Biochemist: The target is a YqaJ viral recombinase domain-containing protein, with this sequence: MSGRRPEKSKASQPPGLSGTDAAVALGLSPFKSPVRLWMEMTGRREMLPAGGVPSSHQASGDYWAHVLETVLSAHYRLRAGCKLRPARQTTHPKHSWMLGGGAQSVCGSTDLQLLLCIAAGLPEAAHWSGEMPLYVRARALHELVVASARTLDVMVLVGGRDLQVHRVHSTAEAAEELLAQEHAFWQCVQSQRPPPVDLAIDPRLLLTLPIERLDRAYAALDPTH

The starting design is a 63-residue minibinder: MTEEEKREKARRKGEEILEALEEYLEDLREDDDDDDDDDLEEILEAFKALIKTYPDIFLNFGD

Co-folded model of the target and the binder:
């Protein structure tokens, strides 16, 4: 009786916050507000505006992202000369509400290294025109905290054209603050009280994470002025 | 380089990545039960269609 189910479309209360949820809970996501997430997690979806996201559009986008992200994993494996383990659902050892498994483990003789593959479509492409977006930094830091890992590589395909690799390093201060603010949000879920509108993390803690750009080989392939 | 030459280069890069994907998926199959064969086959077919339909994605994948 292995506990891995292919998810079915059955809606149920999630047992905690994933890395994607963490970015939302901290008010960093451009896609969903903390109050919206809280309503979803507490079963209050009926209080939301009727004009929700169309199901067929969401399902189609998720399918292609999954395909592309699988391809990105294979590409990273080839480039790094490494072995990858499939992502496995995990929880933080001290905080069962803090859900990992959004990132894969990179195997080998090195210390624990994580990999997070992202297919960022055209609507998100502008978020990557500069440095790694705050919501991705939060997602990456969340996975690092749950796994007690120090580094995580983000491989992102931006707008179907630009492939980037970023190595993110955790810091104790950012990890502690992320945990505290996620916990505060989770307590709002458990107590059925809406999160305060100003629940947030100091964005400087995320902006100062050490991040290395590793994908230099993807600079212009041929000049075509 | 003409647009046609760029597109053909992109297709060749996509096929190189397809080989890497096949190897990666074989690794996954060896680590798991046999219940994923249909999902892995769907991923392979979707990627082959992607190479055929929209190869420009691969122009910026490095060596």
């Amino acid at each position: 009786m292995s506990g891995r189910r292919p998810e079915k479309s059955k809606a149920s209360q999630p047992p905690g916050l994933s890395g994607t949820d963490a970015a939302v809970a901290l008010g960093l996501s451009p896609f969903k507000s903390p109050v919206r997430l809280w309503m979803e997690m507490t079963g209050r979806r009926e209080m939301l505006p009727a004009g929700g996201v169309p199901s067929s559009h969401q399902a189609s986008g998720d399918y292609w992202a999954h395909v592309l992200e699988t391809v990105l994993s294979a590409h990273y494996r080839l480039r790094a000369g490494c072995k990858l383990r499939p992502a496995r659902q995990t929880t933080h050892p001290k905080h069962s509400w803090m859900l990992g498994g959004g990132a894969q483990s990179v195997c080998g003789s090195t210390d624990l290294q994580l990999l997070l593959c992202i297919a960022a479509g055209l609507p998100e492409a502008a978020h990557w025109s500069g440095e790694m977006p705050l919501y991705v930094r939060a997602r990456a830091l969340h996975e690092l905290v749950v796994a007690s890992a120090r580094t995580l590589d983000v491989m992102v395909l931006v707008g179907g054209r630009d492939l980037q690799v970023h190595r993110v390093h955790s810091t104790a201060e950012a990890a502690e603050e992320l945990l505290a603010q996620e916990h505060a949000f989770w307590q709002c879920v458990q107590s059925q009280r809406p999160p305060p509108v100003d629940l947030a993390i100091d964005p400087r803690l995320l902006l100062t994470l050490p991040i290395e750009r590793l994908d230099r080989a993807y600079a212009a392939l041929d000049p075509t002025h | 380089m003409t647009e046609e030459e760029k597109r053909e280069k992109a297709r060749r890069k996509g096929e190189e990545i397809l080989e890497a994907l096949e190897e990666y998926l074989e690794d996954l199959r060896e680590d798991d039960d046999d219940d994923d064969d249909d999902d892995l086959e769907e991923i392979l077919e979707a990627f082959k269609a992607l190479i055929k339909t929209y190869p420009d994605i691969f122009l910026n994948f490095g060596d």

Where does it sit?

Structural biologist: Against the target helix spanning Y63 to R79, the loop around P86, and the strands around L157 and L163. All structures and outcomes here come from a prediction model, so real binding could differ. Mutations are always in the binder, and the partners we name for them belong to the target.

Biochemist: Take D31E with A46G. D31 grazes K83 and P86, while A46 rests against W64 and V67.

Structural biologist: The pair is predicted to be harmful, and the binder's placement becomes uncertain. Glycine removes a contacting methyl group and tends to loosen helices, which may contribute.

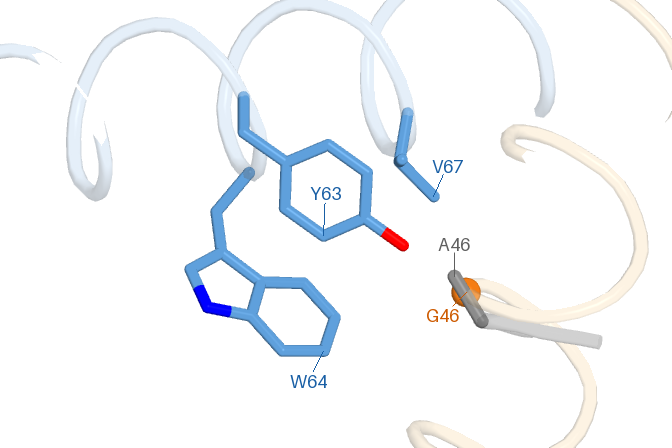
A46G beside target Y63, W64 and V67, with the old side chain gray, the new one orange and target residues blue. Throughout, dashed lines are the polar contacts of just the one model drawn; the discussion ignores those that don't recur across predictions.

Biochemist: What about D27I and F47R? D27 forms a salt bridge with R77, and F47 lies against V71.

Structural biologist: These are predicted to be very harmful, leaving no reliable pose. Isoleucine cannot keep the bridge, and arginine brings charge to a hydrophobic contact, so either could be responsible.

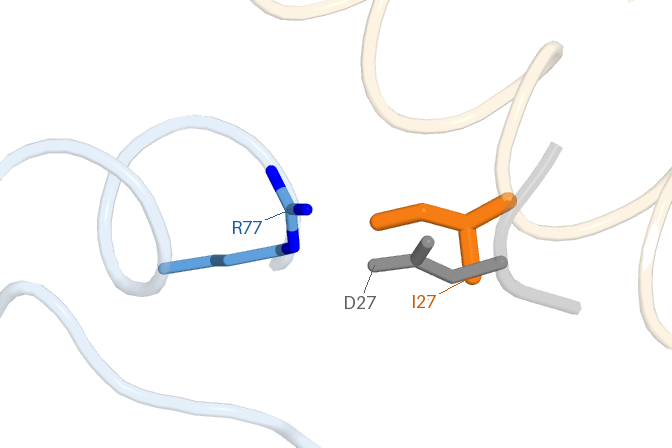
D27I near target R77.

Biochemist: M1Y with N60M? The binder's M1 has no lasting partner, and N60 hydrogen-bonds to the backbone of R161.

Structural biologist: Harmful, the model predicts, and it cannot place the binder with confidence. Methionine's side chain cannot replace that hydrogen bond, though this need not be the cause.

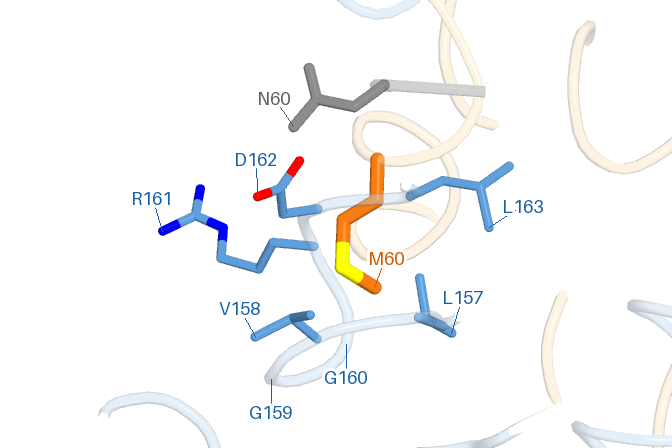
N60M beside target L157 through L163.

Biochemist: Y24E and F61W? Y24 covers T70, S73, A74, R77 and L84 and hydrogen-bonds to Q104. F61 sits among L72, H75, L157 and L163.

Structural biologist: That variant is predicted to be severely harmful, with no trustworthy complex. Glutamate gives up a broad aromatic surface, and tryptophan may crowd the hydrophobic pocket.

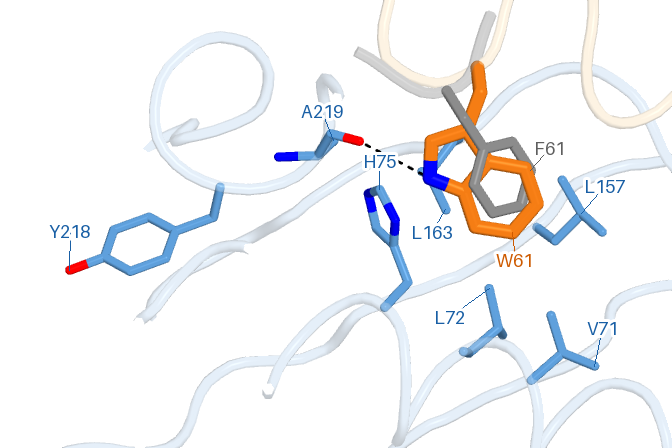
F61W among target V71, L72, H75, L157 and L163.

Biochemist: A46L with I57Q? A46 meets W64 and V67, and I57 lies over G160.

Structural biologist: The prediction is very harmful, and the docking is unresolved. Leucine may need more room than alanine has, while glutamine makes a nonpolar contact polar.

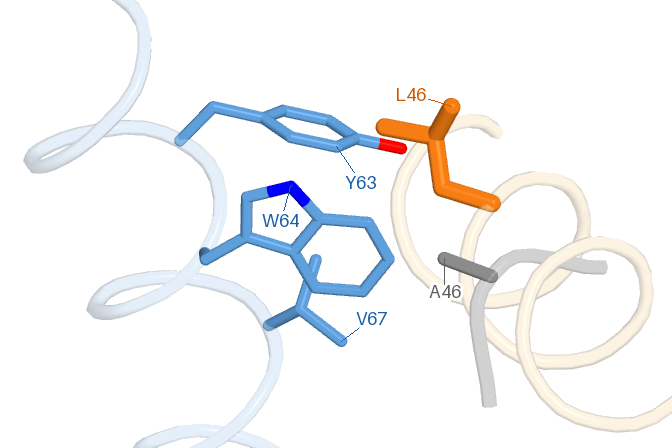
A46L beside target Y63, W64 and V67.

Biochemist: And D31W with I57S, replacing the light touch on K83 and P86 and the contact with G160?

Structural biologist: They are predicted to be strongly harmful, without a dependable pose. Both variants that make position 57 polar fare badly, hinting that its hydrophobic bulk matters, though neither isolates it.

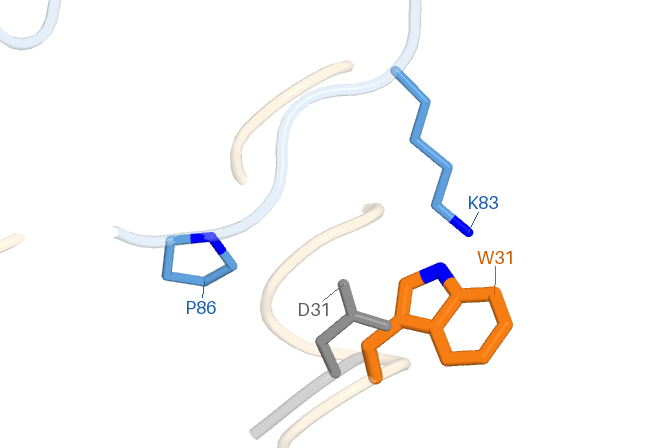
D31W near target K83 and P86.

Biochemist: I17L and E26A? I17 just brushes V71 and H75, and E26 has no consistent partner.

Structural biologist: This pair is predicted to be very helpful and becomes the current lead. L17 settles against V71 and H75, while A26 stays clear of the target. Binder A20 gains A74 and binder A46 gains Y63, although N60 loses its hydrogen bond. Leucine's shape may fit better, and both replacements favor helices, so the credit cannot be divided.

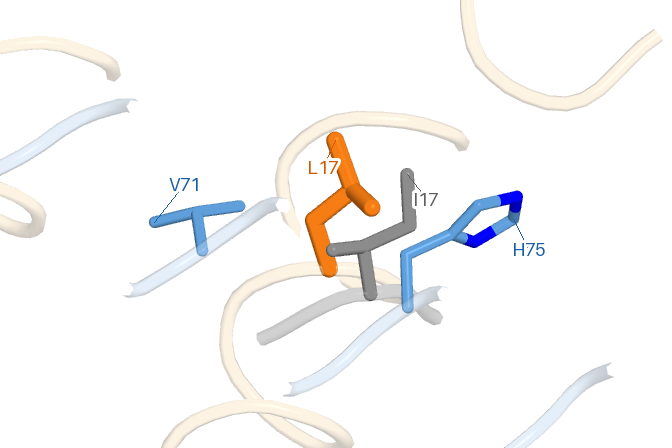
I17L beside target V71 and H75.

Biochemist: On that lead, what of D31W with D39Y? Neither aspartate holds a steady contact there.

Structural biologist: Together they are predicted to be helpful, and both join the current lead. W31 lies against R85 and P86, Y39 meets R5, and binder D36 gains a salt bridge to R5. The rings probably extend the interface over proline and arginine surfaces. The earlier D31W variant may therefore have suffered from I57S, although its background also differed.

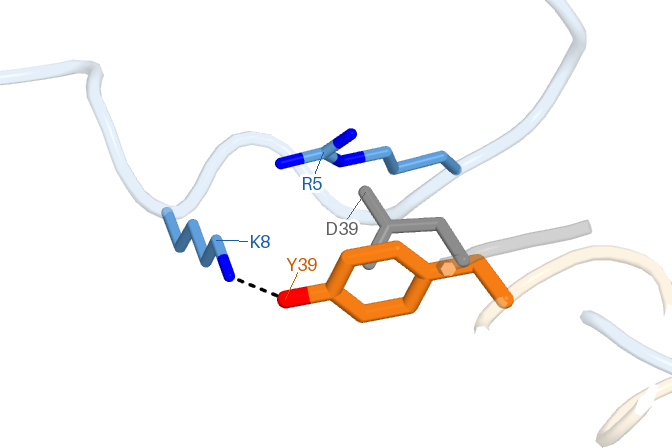
D39Y near target R5 and K8.

Biochemist: W31Y and D36A? W31 covers R85 and P86, and D36 lies against R5 in that salt bridge.

Structural biologist: The model predicts these to be very harmful and finds no convincing placement. The smaller ring may cover the loop less well, and alanine cannot pair with arginine.

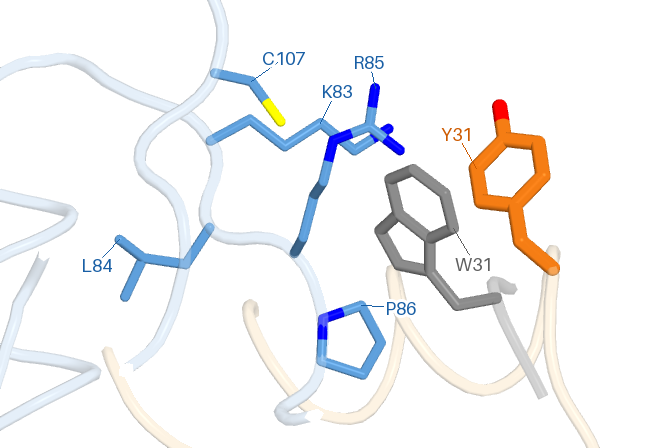
W31Y beside target K83 through P86.

Biochemist: F47H with N60A? F47 contacts V71, and N60 now only skims R161.

Structural biologist: The combination is predicted to be helpful, so it is the current lead. The binder repositions, with H47 still on V71 and A60 against R161. Binder I57 gains L68 and L157, and binder A20 trades A74 for L78. The smaller side chains may let the third helix sit closer.

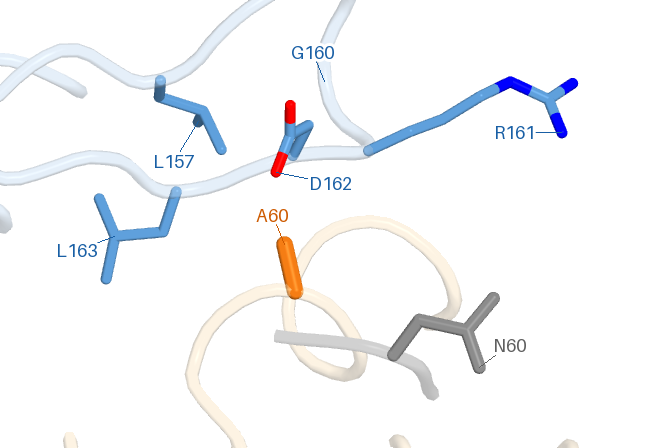
N60A beside target L157 and G160 through L163.

Biochemist: W31E and D32L? W31 rests on R85 and P86, and D32 in this lead forms a salt bridge with R88.

Structural biologist: They are predicted to be very harmful. The binder adopts a different pose, where E31 pairs with K83 and L32 has no regular partner. The new bridge apparently cannot repay the lost ring contact and R88 bridge.

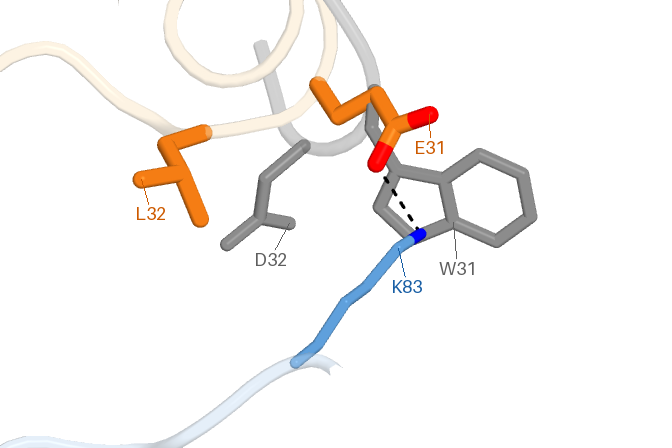
W31E and D32L, with target K83.

Biochemist: L25W with F61Y? L25 grazes T70, while F61 nestles among V71, L72, H75, L157 and L163.

Structural biologist: Strongly harmful is the prediction, with the pose in doubt. Tyrosine's hydroxyl may suit this largely hydrophobic pocket poorly, or tryptophan may be too bulky at 25.

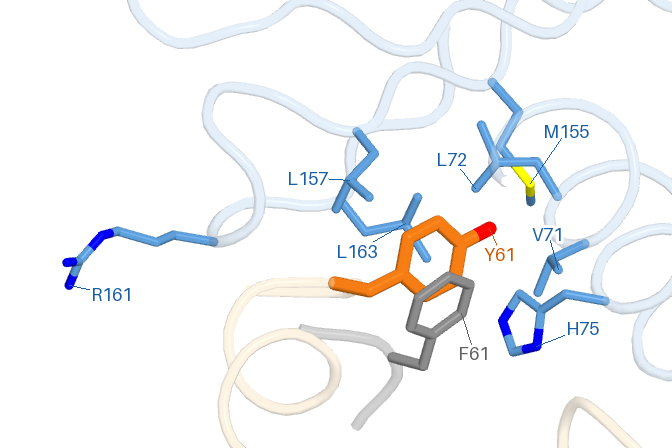
F61Y among target V71, L72, H75, M155, L157 and L163.

Biochemist: Suppose F61Y, in that same pocket, comes with Y24M, replacing the ring that spans T70 to L84 and bonds to Q104.

Structural biologist: That is also predicted to be very harmful, with no clear docking. Methionine lacks both ring and hydroxyl. F61Y is common to these two variants, which makes it suspect without proving it responsible.

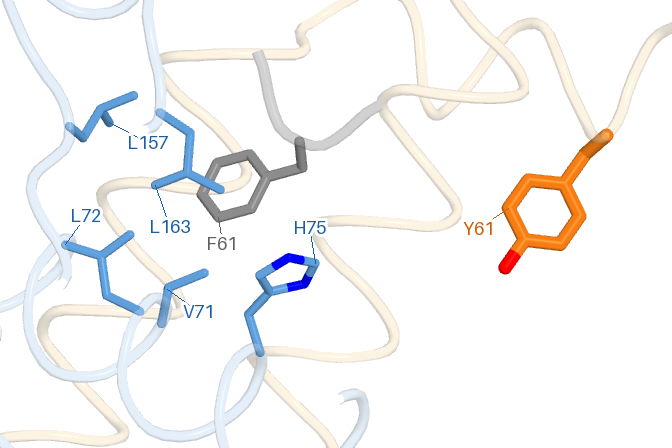
F61Y beside target V71, L72, H75, L157 and L163.

Biochemist: D27E and D32Q? The aspartates bridge to R77 and R88, respectively.

Structural biologist: Although chemically modest, they are predicted to be severely harmful, and no reliable complex emerges. Glutamate keeps the charge but alters the reach, while glutamine removes the charge. Either might upset an arginine pairing.

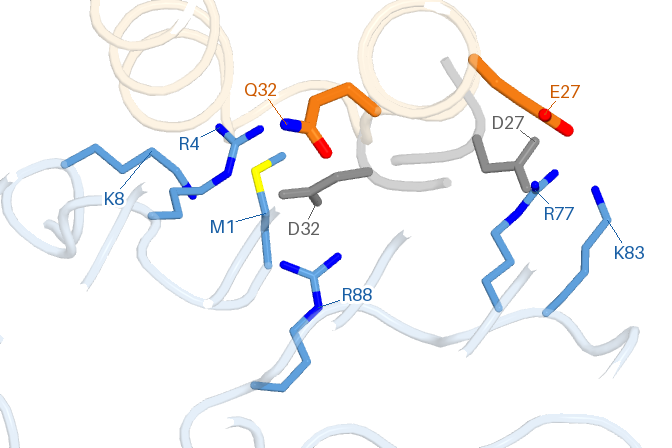
D27E and D32Q, with target residues including R77, K83 and R88.

Biochemist: E23D with H47W? E23 forms a salt bridge with R77, and H47 touches V71.

Structural biologist: This variant is predicted to be very harmful. D23 scarcely reaches R77, suggesting aspartate is too short here. W47 keeps the V71 contact, so any cost of its bulk is not evident from the contacts.

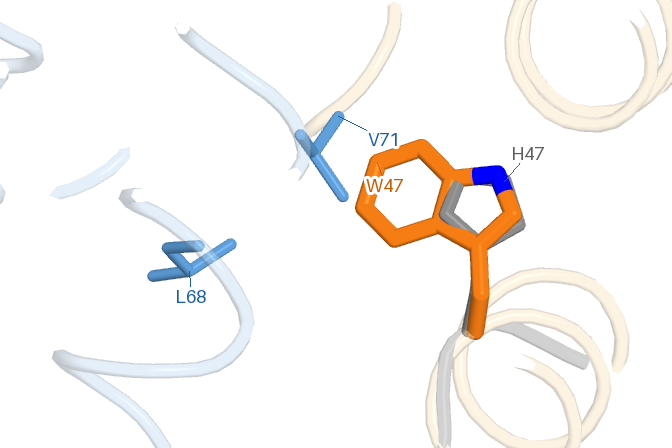
H47W beside target L68 and V71.

Biochemist: Y39S and A46L? Y39 now contacts the target's M1, R5 and H66, hydrogen-bonding to H66. A46 meets Y63, W64 and V67.

Structural biologist: The model predicts a very harmful effect. The binder moves, S39 holds no steady contact, and L46 keeps Y63 and V67 but loses W64. Serine is probably too short, and leucine may push the helices apart.

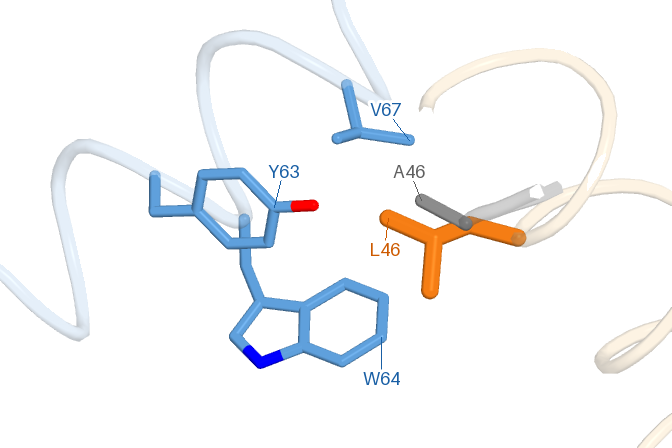
A46L beside target Y63, W64 and V67.

Biochemist: Y39E with A60W? Y39 has those same partners, and A60 rests against R161.

Structural biologist: They are predicted to be harmful. In an altered pose, E39 keeps only a hydrogen bond to H66, while W60 reaches L72, H75, L157, R161 and L163. Binder F61 loses V71 and L72, and binder I57 loses L157. Tryptophan seems to compete with its neighbors for the pocket, and losing the tyrosine ring may add to the cost.

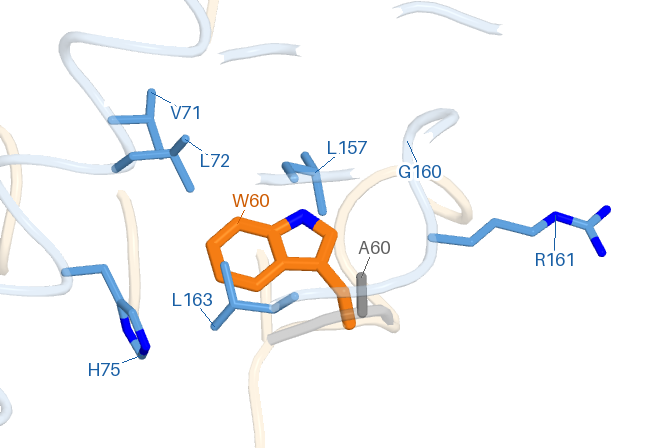
A60W among target V71, L72, H75, L157, R161 and L163.

Biochemist: L17V and E42V? L17 lies against H75, and E42 lightly touches Y63.

Structural biologist: The pair is predicted to be very harmful, leaving the placement uncertain. Valine may fall short of H75, and its branching near the backbone suits helices poorly at either position.

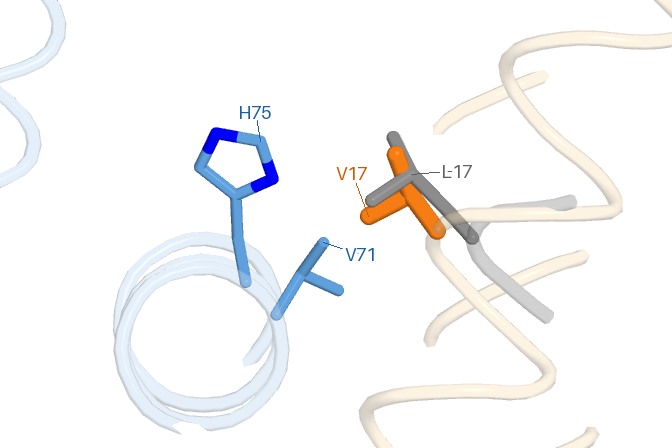
L17V beside target V71 and H75.

Biochemist: Which design comes out best overall?

Structural biologist: The one carrying I17L, E26A, D31W, D39Y, F47H and N60A. It is predicted to be far better than the start, with a confidently modelled interface.

Its sequence is: MTEEEKREKARRKGEELLEALEEYLADLREWDDDDDDDYLEEILEAHKALIKTYPDIFLAFGD

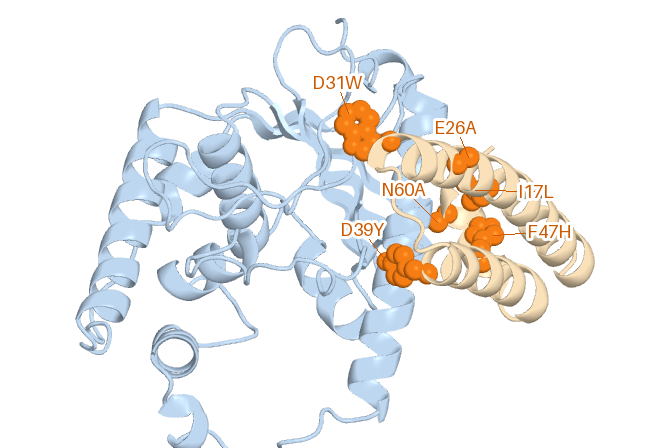
The whole final complex, with the target pale blue, the binder pale orange and side chains that differ from the start as orange spheres.

Biochemist: So what does this target want from a binder?

Structural biologist: The predictions favor a hydrophobic core along the target helix: binder L17 at H75, L21 at V71 and A74, and Y24 spread across the helix with a hydrogen bond to Q104. They favor F61 in the pocket by L72, L157 and L163, with nonpolar I57 alongside. At the edges, they favor aromatic W31 over R85 and P86 and Y39 by R5 and H66, plus acids of suitable length: E23 and D27 for R77, and D32 for R88. Alanine suits binder positions 46 and 60, and histidine suits 47.

They disfavor extra bulk at 46, 60 or 61, polar residues at 57, and removing those rings or salt bridges. Because the mutations come in pairs, each single-position preference remains an inference.